# Nanobody variants against a LuxR-type helix-turn-helix protein

The target was an HTH LuxR-type domain-containing protein from Alphaproteobacteria, or possibly one domain of it.

Target sequence: MYRFDNEAVQLTARELDVLRFVAMGRSAKETAIELNIAPCTVERHVENVRLKTRTRNRAHMIAHVIREGLLQLQQ

Starting nanobody: QWQLVESGGGLVQAGGSLRLSCTASGFTSGENIMGWYRQTAGNEREWVAFIIPGDLTIYADSVKGRFTISRDNAKNTVYLQMNSLKPEDTAVYYCAASNLLLNRKSWGQGTPVTVSS

A model of the two together, with the target as the first chain:
């Protein structure tokens, strides 16, 4: 299947910023403080990533973005 | 200074098992993304497994169901239990640590694993 080709997942810079904190175990509130934004804005970014990646929950989303290289761990 | 010391590599027959260990110093492994990579001669280093804060584990498709990553916070140590080993698992295995917020990473020196037919 062309699933890889048709799943043109594009994460915004802000979504990636949020994901870095969430992958490191930060809560939405902790992330919001560090990024100087509202906690609801953090939650919106997380939900947008989850919807874009078609994942069932936060853990599945984090695993997916790491597996697919959307979030880079080593350079 | 972040340091990682690997152990447990060696020669094993196909179908066998090995447990790799990686002890961290200079930082708390439980607060960081810890993982294992492997590299064969002439190829790029490839990731094998990660464990992130909160103990979510992630595996490459080639090892899922055979390898298990785990962590012992009291010993500041991460393990890779490798079961049902195949000749294609032959590689130098590297422990790695990453903190995405500090933009900091560290590698161990590697421990060779050879799986013979």

The target's site combined helical residues, including Arg20, Met24, Ile66 and Arg67, with loop residues, notably the tail from Leu71 to Gln75. Numbering here is sequential along each chain and follows no antibody scheme. All structures and binding effects were computed, so they are plausible estimates rather than measurements.

Each step altered the working design, meaning the best nanobody so far, and only improvements were carried forward.

## 1. p.Ile58Asp

Binder Ile58, in CDR2, lay against target Ala63, Ile66 and Arg67. The aspartate variant was predicted to leave the binder less able to bind. Asp58 kept only the Ala63 contact, the pose shifted, and binder Tyr59 lost its backbone hydrogen bond to Arg67. A nearby arginine apparently could not make an acid worth the lost nonpolar packing.

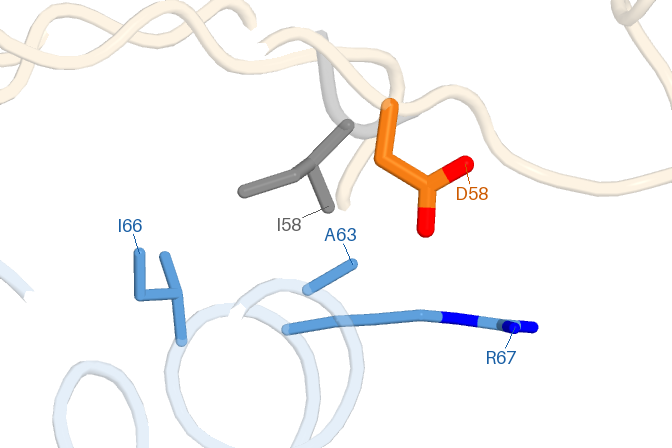
Binder p.Ile58Asp with target Ala63, Ile66 and Arg67, showing the old side chain in gray, the new in orange and target residues in blue. The close-ups each come from a single predicted structure, whose polar contacts are dashed; the description keeps to bonds found in a majority of the models.

## 2. p.Ile33Asp

In CDR1, Ile33 touched target Met24 and Leu73. With aspartate there, predicted binding suffered greatly. No reliable pose emerged, but burying a charge between two hydrophobic residues would probably be costly.

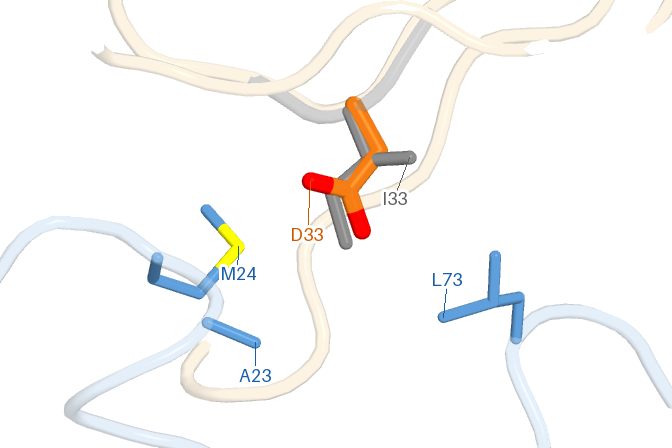
Binder p.Ile33Asp laid onto the earlier pose, with target Ala23, Met24 and Leu73.

## 3. p.Asn99Ile

Asn99 of CDR3 rested on target Met24. Modelled binding after the change to isoleucine deteriorated sharply. The binder could not be placed with confidence, so no contacts were available to explain the loss.

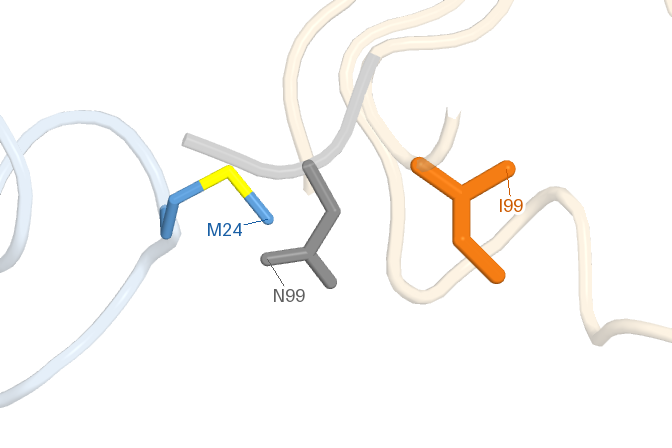
Binder p.Asn99Ile superimposed on the earlier pose, beside target Met24.

## 4. p.Ile33Met

Methionine replaced binder Ile33, which met target Met24 and Leu73. This variant was expected to bind worse. Met33 retained Leu73 but lost Met24, suggesting that the position needed isoleucine's branched shape as well as its hydrophobicity.

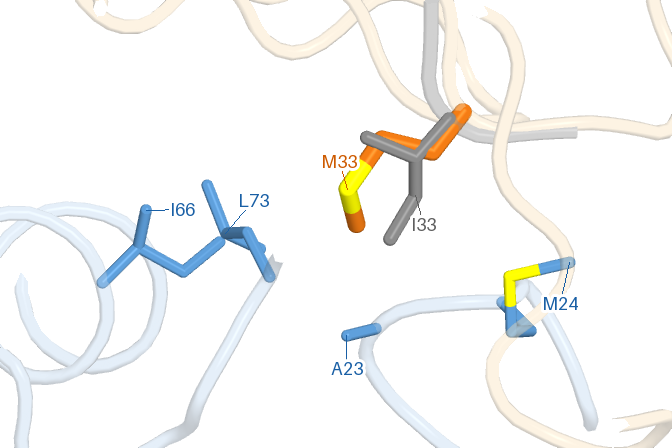
Binder p.Ile33Met with target Ala23, Met24, Ile66 and Leu73.

## 5. p.Ile33Val, p.Ile52Ala and p.Ser98Ile

Binder Ile33 contacted target Met24 and Leu73, while Ile52 of CDR2 grazed target Ala23, Ile62 and Ile66. Ser98 of CDR3 hydrogen-bonded to the Leu73 backbone. Together, the changes were predicted to leave the binder far less able to bind.

Val33 moved to target Ile66, Ala52 stayed marginal, and Ile98 met target Leu70, giving up the hydrogen bond. Binder Phe50 also left Ile66 and Leu73 for Leu70. This step alone could not apportion the blame.

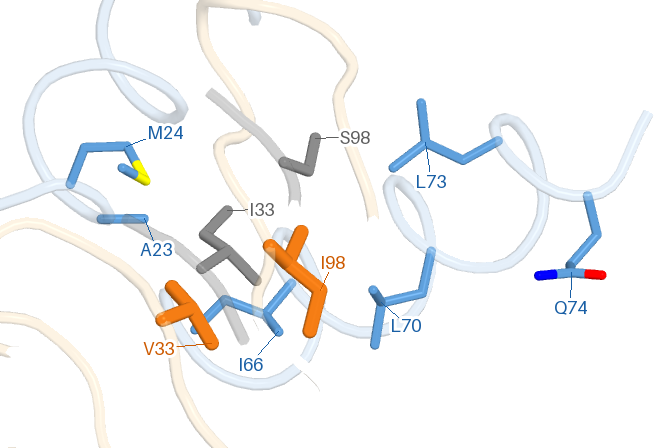
Binder p.Ile33Val and p.Ser98Ile with target Ala23, Met24, Ile66, Leu70, Leu73 and Gln74.

## 6. p.Ser98Asn

Binder Ser98, bonded to the backbone of target Leu73, became asparagine. Computed binding was essentially unaffected. Asn98 preserved the hydrogen bond, which probably mattered more than the packing it added against Leu73. Serine stayed.

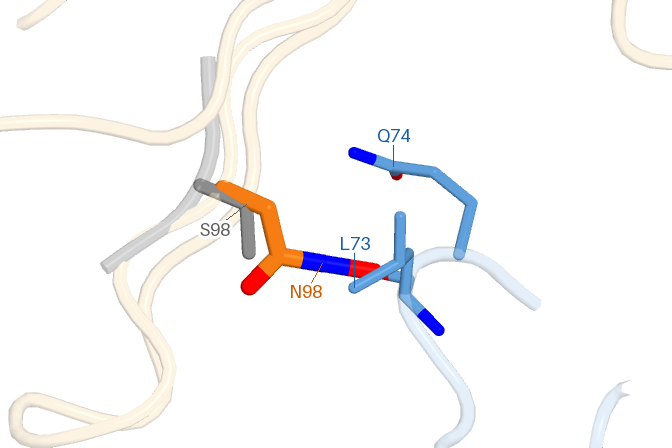
Binder p.Ser98Asn with target Leu73 and Gln74.

## 7. p.Leu100Gly

Leu100 of CDR3 nestled among target Arg20, Met24, Leu71 and Leu73. Predicted binding after its replacement by glycine deteriorated severely, and no dependable pose remained. Glycine presumably removed a hydrophobic anchor linking helix and tail, and may have loosened the loop.

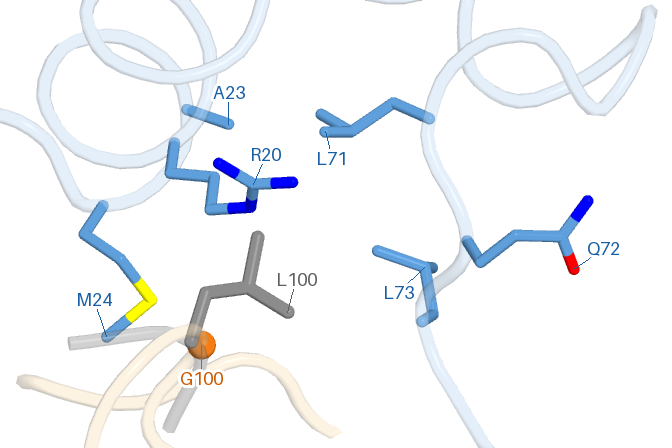
Binder p.Leu100Gly laid onto the earlier pose, among target residues including Arg20, Met24, Leu71 and Leu73.

## 8. p.Lys105Gln

Lys105 of CDR3 touched target Gln74 and hydrogen-bonded to the Gln75 backbone. The glutamine variant was expected to bind better, and became the working design. Gln105 kept both interactions and added packing against Gln75, while binder Ser98 settled against target Leu73. A shorter, neutral side chain may have fitted the tail more closely.

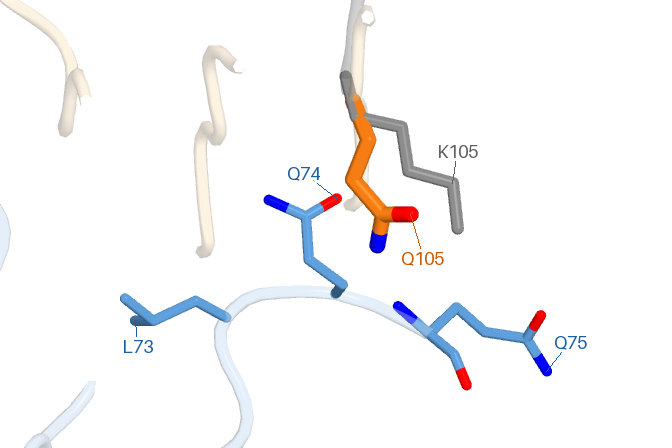
Binder p.Lys105Gln with target Leu73, Gln74 and Gln75.

## 9. p.Gly54Leu

Gly54 of CDR2 had no consistent target contact. Leucine was predicted to leave the binder about as able to bind, and was not kept. It only brushed target Gly25, probably too lightly to help, and binder Ser98 lost its packing on target Leu73.

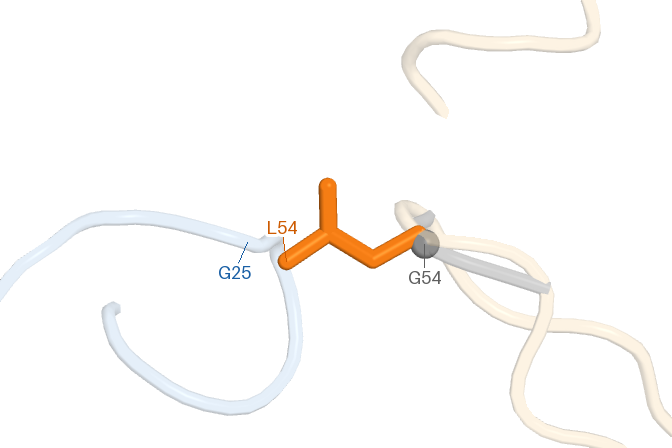
Binder p.Gly54Leu with target Gly25.

## 10. p.Ser98Glu

In the working design, Ser98 both leaned on target Leu73 and bonded to its backbone. With glutamate, modelled binding suffered heavily. Glu98 still touched Leu73 but made no hydrogen bond, and binder Gln105 lost target Gln74. A carboxylate cannot donate a hydrogen bond as serine and asparagine can, which may explain the difference.

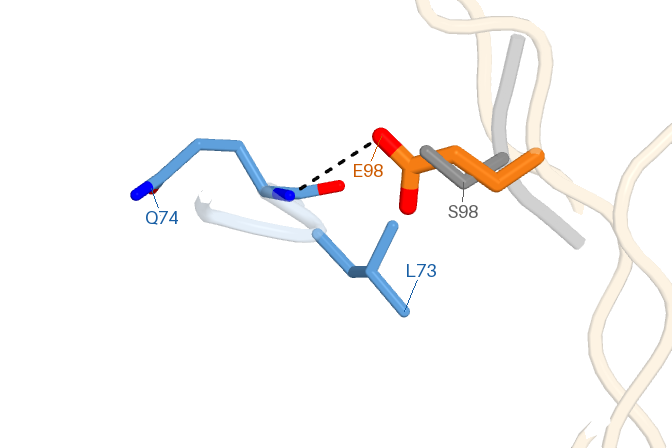
Binder p.Ser98Glu with target Leu73 and Gln74.

## 11. p.Ser98Ile

The same serine, partner to target Leu73, became isoleucine, this time alone. Computed binding deteriorated markedly. Ile98 met target Leu70 instead, and binder Ile33 and Phe50 both lost Leu73. The missing hydrogen bond had plausibly held the tail against these residues.

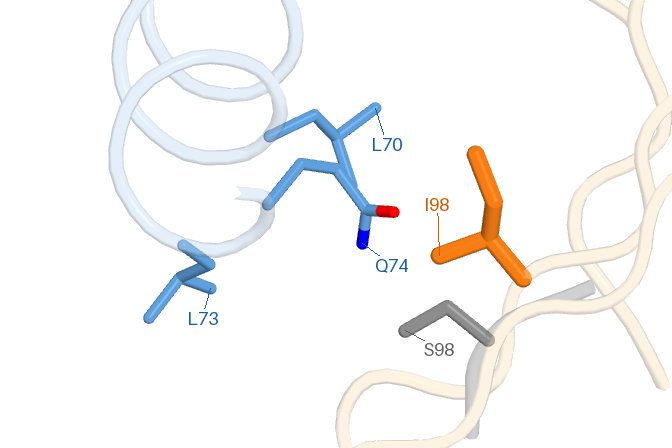
Binder p.Ser98Ile with target Leu70, Leu73 and Gln74.

## 12. p.Tyr59Thr

Tyr59 of CDR2 only skimmed target Arg67 in the working design. The threonine variant was expected to bind about the same, so tyrosine stayed. Thr59 hydrogen-bonded to Arg67 through backbone atoms, an interaction likely to depend little on the binder's side chain.

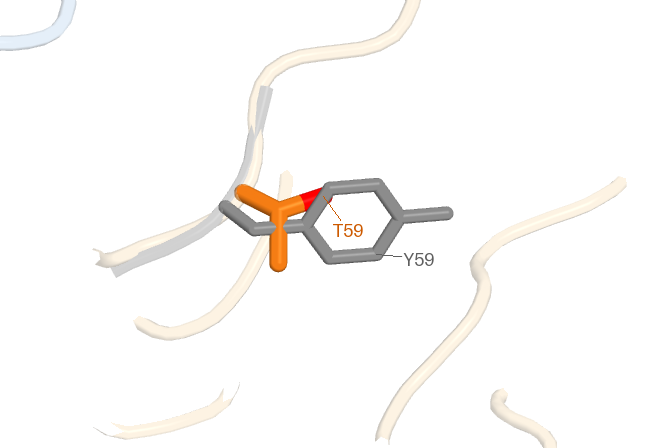
Binder p.Tyr59Thr, with no target residue near enough to draw.

## 13. p.Ile52Leu

Binder Ile52 scarcely reached target Ala23, Ile62 and Ile66. Leucine was predicted to leave the binder better able to bind, and joined the working design. Leu52 packed against Ala23 and Ile66, probably because branching farther from the backbone put the same nonpolar bulk within reach.

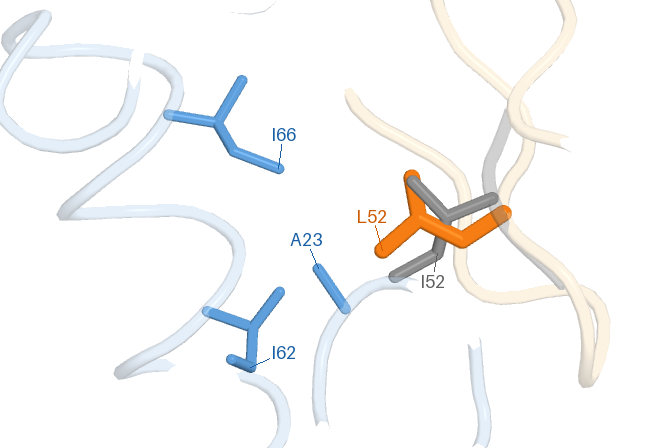
Binder p.Ile52Leu with target Ala23, Ile62 and Ile66.

## 14. p.Ser29Val, p.Gly54Leu and p.Asp55Gly

Ser29 of CDR1 and Gly54 and Asp55 of CDR2 all lacked steady target contacts. With the three changes, predicted binding improved, and all were kept.

Leu54 now rested on target Gly25, while Val29 and Gly55 made no lasting contact. Binder Gln105 lost its hydrogen bond to target Gln75. Gly55 may have let the loop seat Leu54, which had not helped alone, but no single change could be credited.

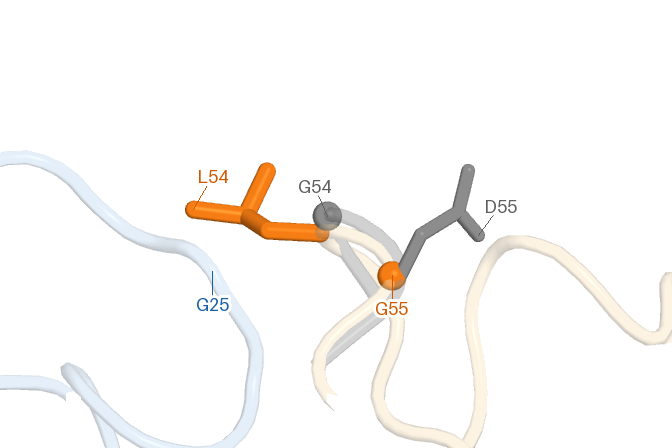
Binder p.Gly54Leu and p.Asp55Gly with target Gly25.

## 15. p.Phe50Val, p.Leu56Phe and p.Ala97Gln

In CDR2, Phe50 covered target Ile66 and Leu73, and Leu56 met target Ala59 and Ile62. Ala97 of CDR3 grazed target Gln74. Modelled binding after these changes deteriorated. Val50 kept only Leu73, Phe56 had no steady contact, and Gln97 remained peripheral. Lost helix packing was a likely cause, though the changes were not tested separately.

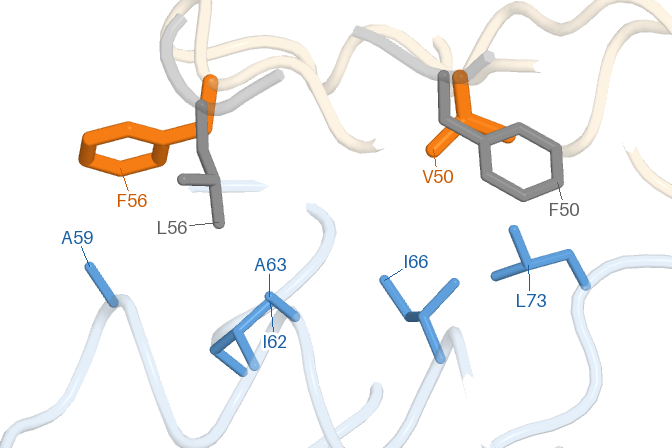
Binder p.Leu56Phe and p.Phe50Val with target Ala59, Ile62, Ala63, Ile66 and Leu73.

## 16. p.Leu100Phe

Phenylalanine replaced binder Leu100 amid target Arg20, Met24, Leu71 and Leu73. This variant was expected to bind far worse. The ring added target Ala23 and Gln72 to its contacts, but binder Ile33 and Phe50 lost Leu73, and binder Ser98 lost its hydrogen bond. The extra bulk seemingly displaced the tail, at a cost the new contacts did not repay.

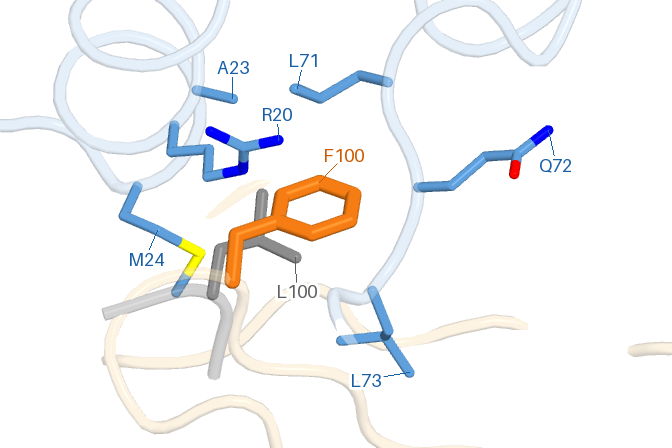
Binder p.Leu100Phe with target Arg20, Ala23, Met24, Leu71, Gln72 and Leu73.

## What the predictions favored

The best design came from step 14 and carried p.Ser29Val, p.Ile52Leu, p.Gly54Leu, p.Asp55Gly and p.Lys105Gln. Its predicted binding was far better than the starting nanobody's.

Final sequence: QWQLVESGGGLVQAGGSLRLSCTASGFTVGENIMGWYRQTAGNEREWVAFILPLGLTIYADSVKGRFTISRDNAKNTVYLQMNSLKPEDTAVYYCAASNLLLNRQSWGQGTPVTVSS

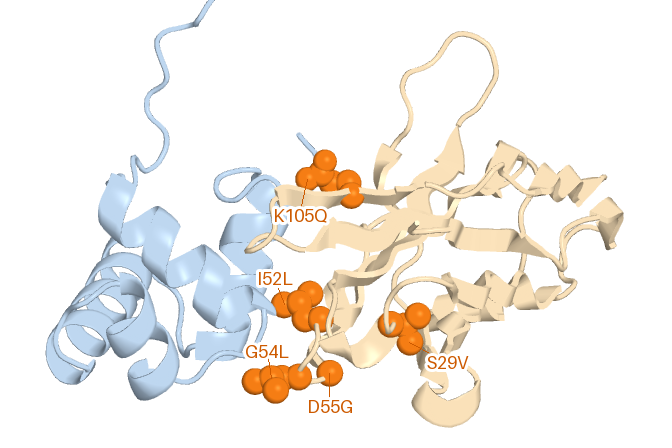
The final complex, with the target pale blue, the binder pale orange and side chains differing from the start as orange spheres.

The predictions favored closely fitted hydrophobic side chains: binder Ile33 and Leu100 against target Met24 and Leu73, and binder Phe50, Leu52, Leu56 and Ile58 along the target helix bearing Ile66. Beside the target's tail, they favored neutral polar residues, with serine or asparagine at binder position 98 to bond with the Leu73 backbone and glutamine at 105. Binder Leu54 featured in a gain only alongside other changes.

The changes to avoid were acids at binder positions 33, 58 and 98, methionine at 33, isoleucine at 98 or 99, and glycine or phenylalanine at 100. Extra contacts were a poor trade when they disturbed the hold on target Leu73.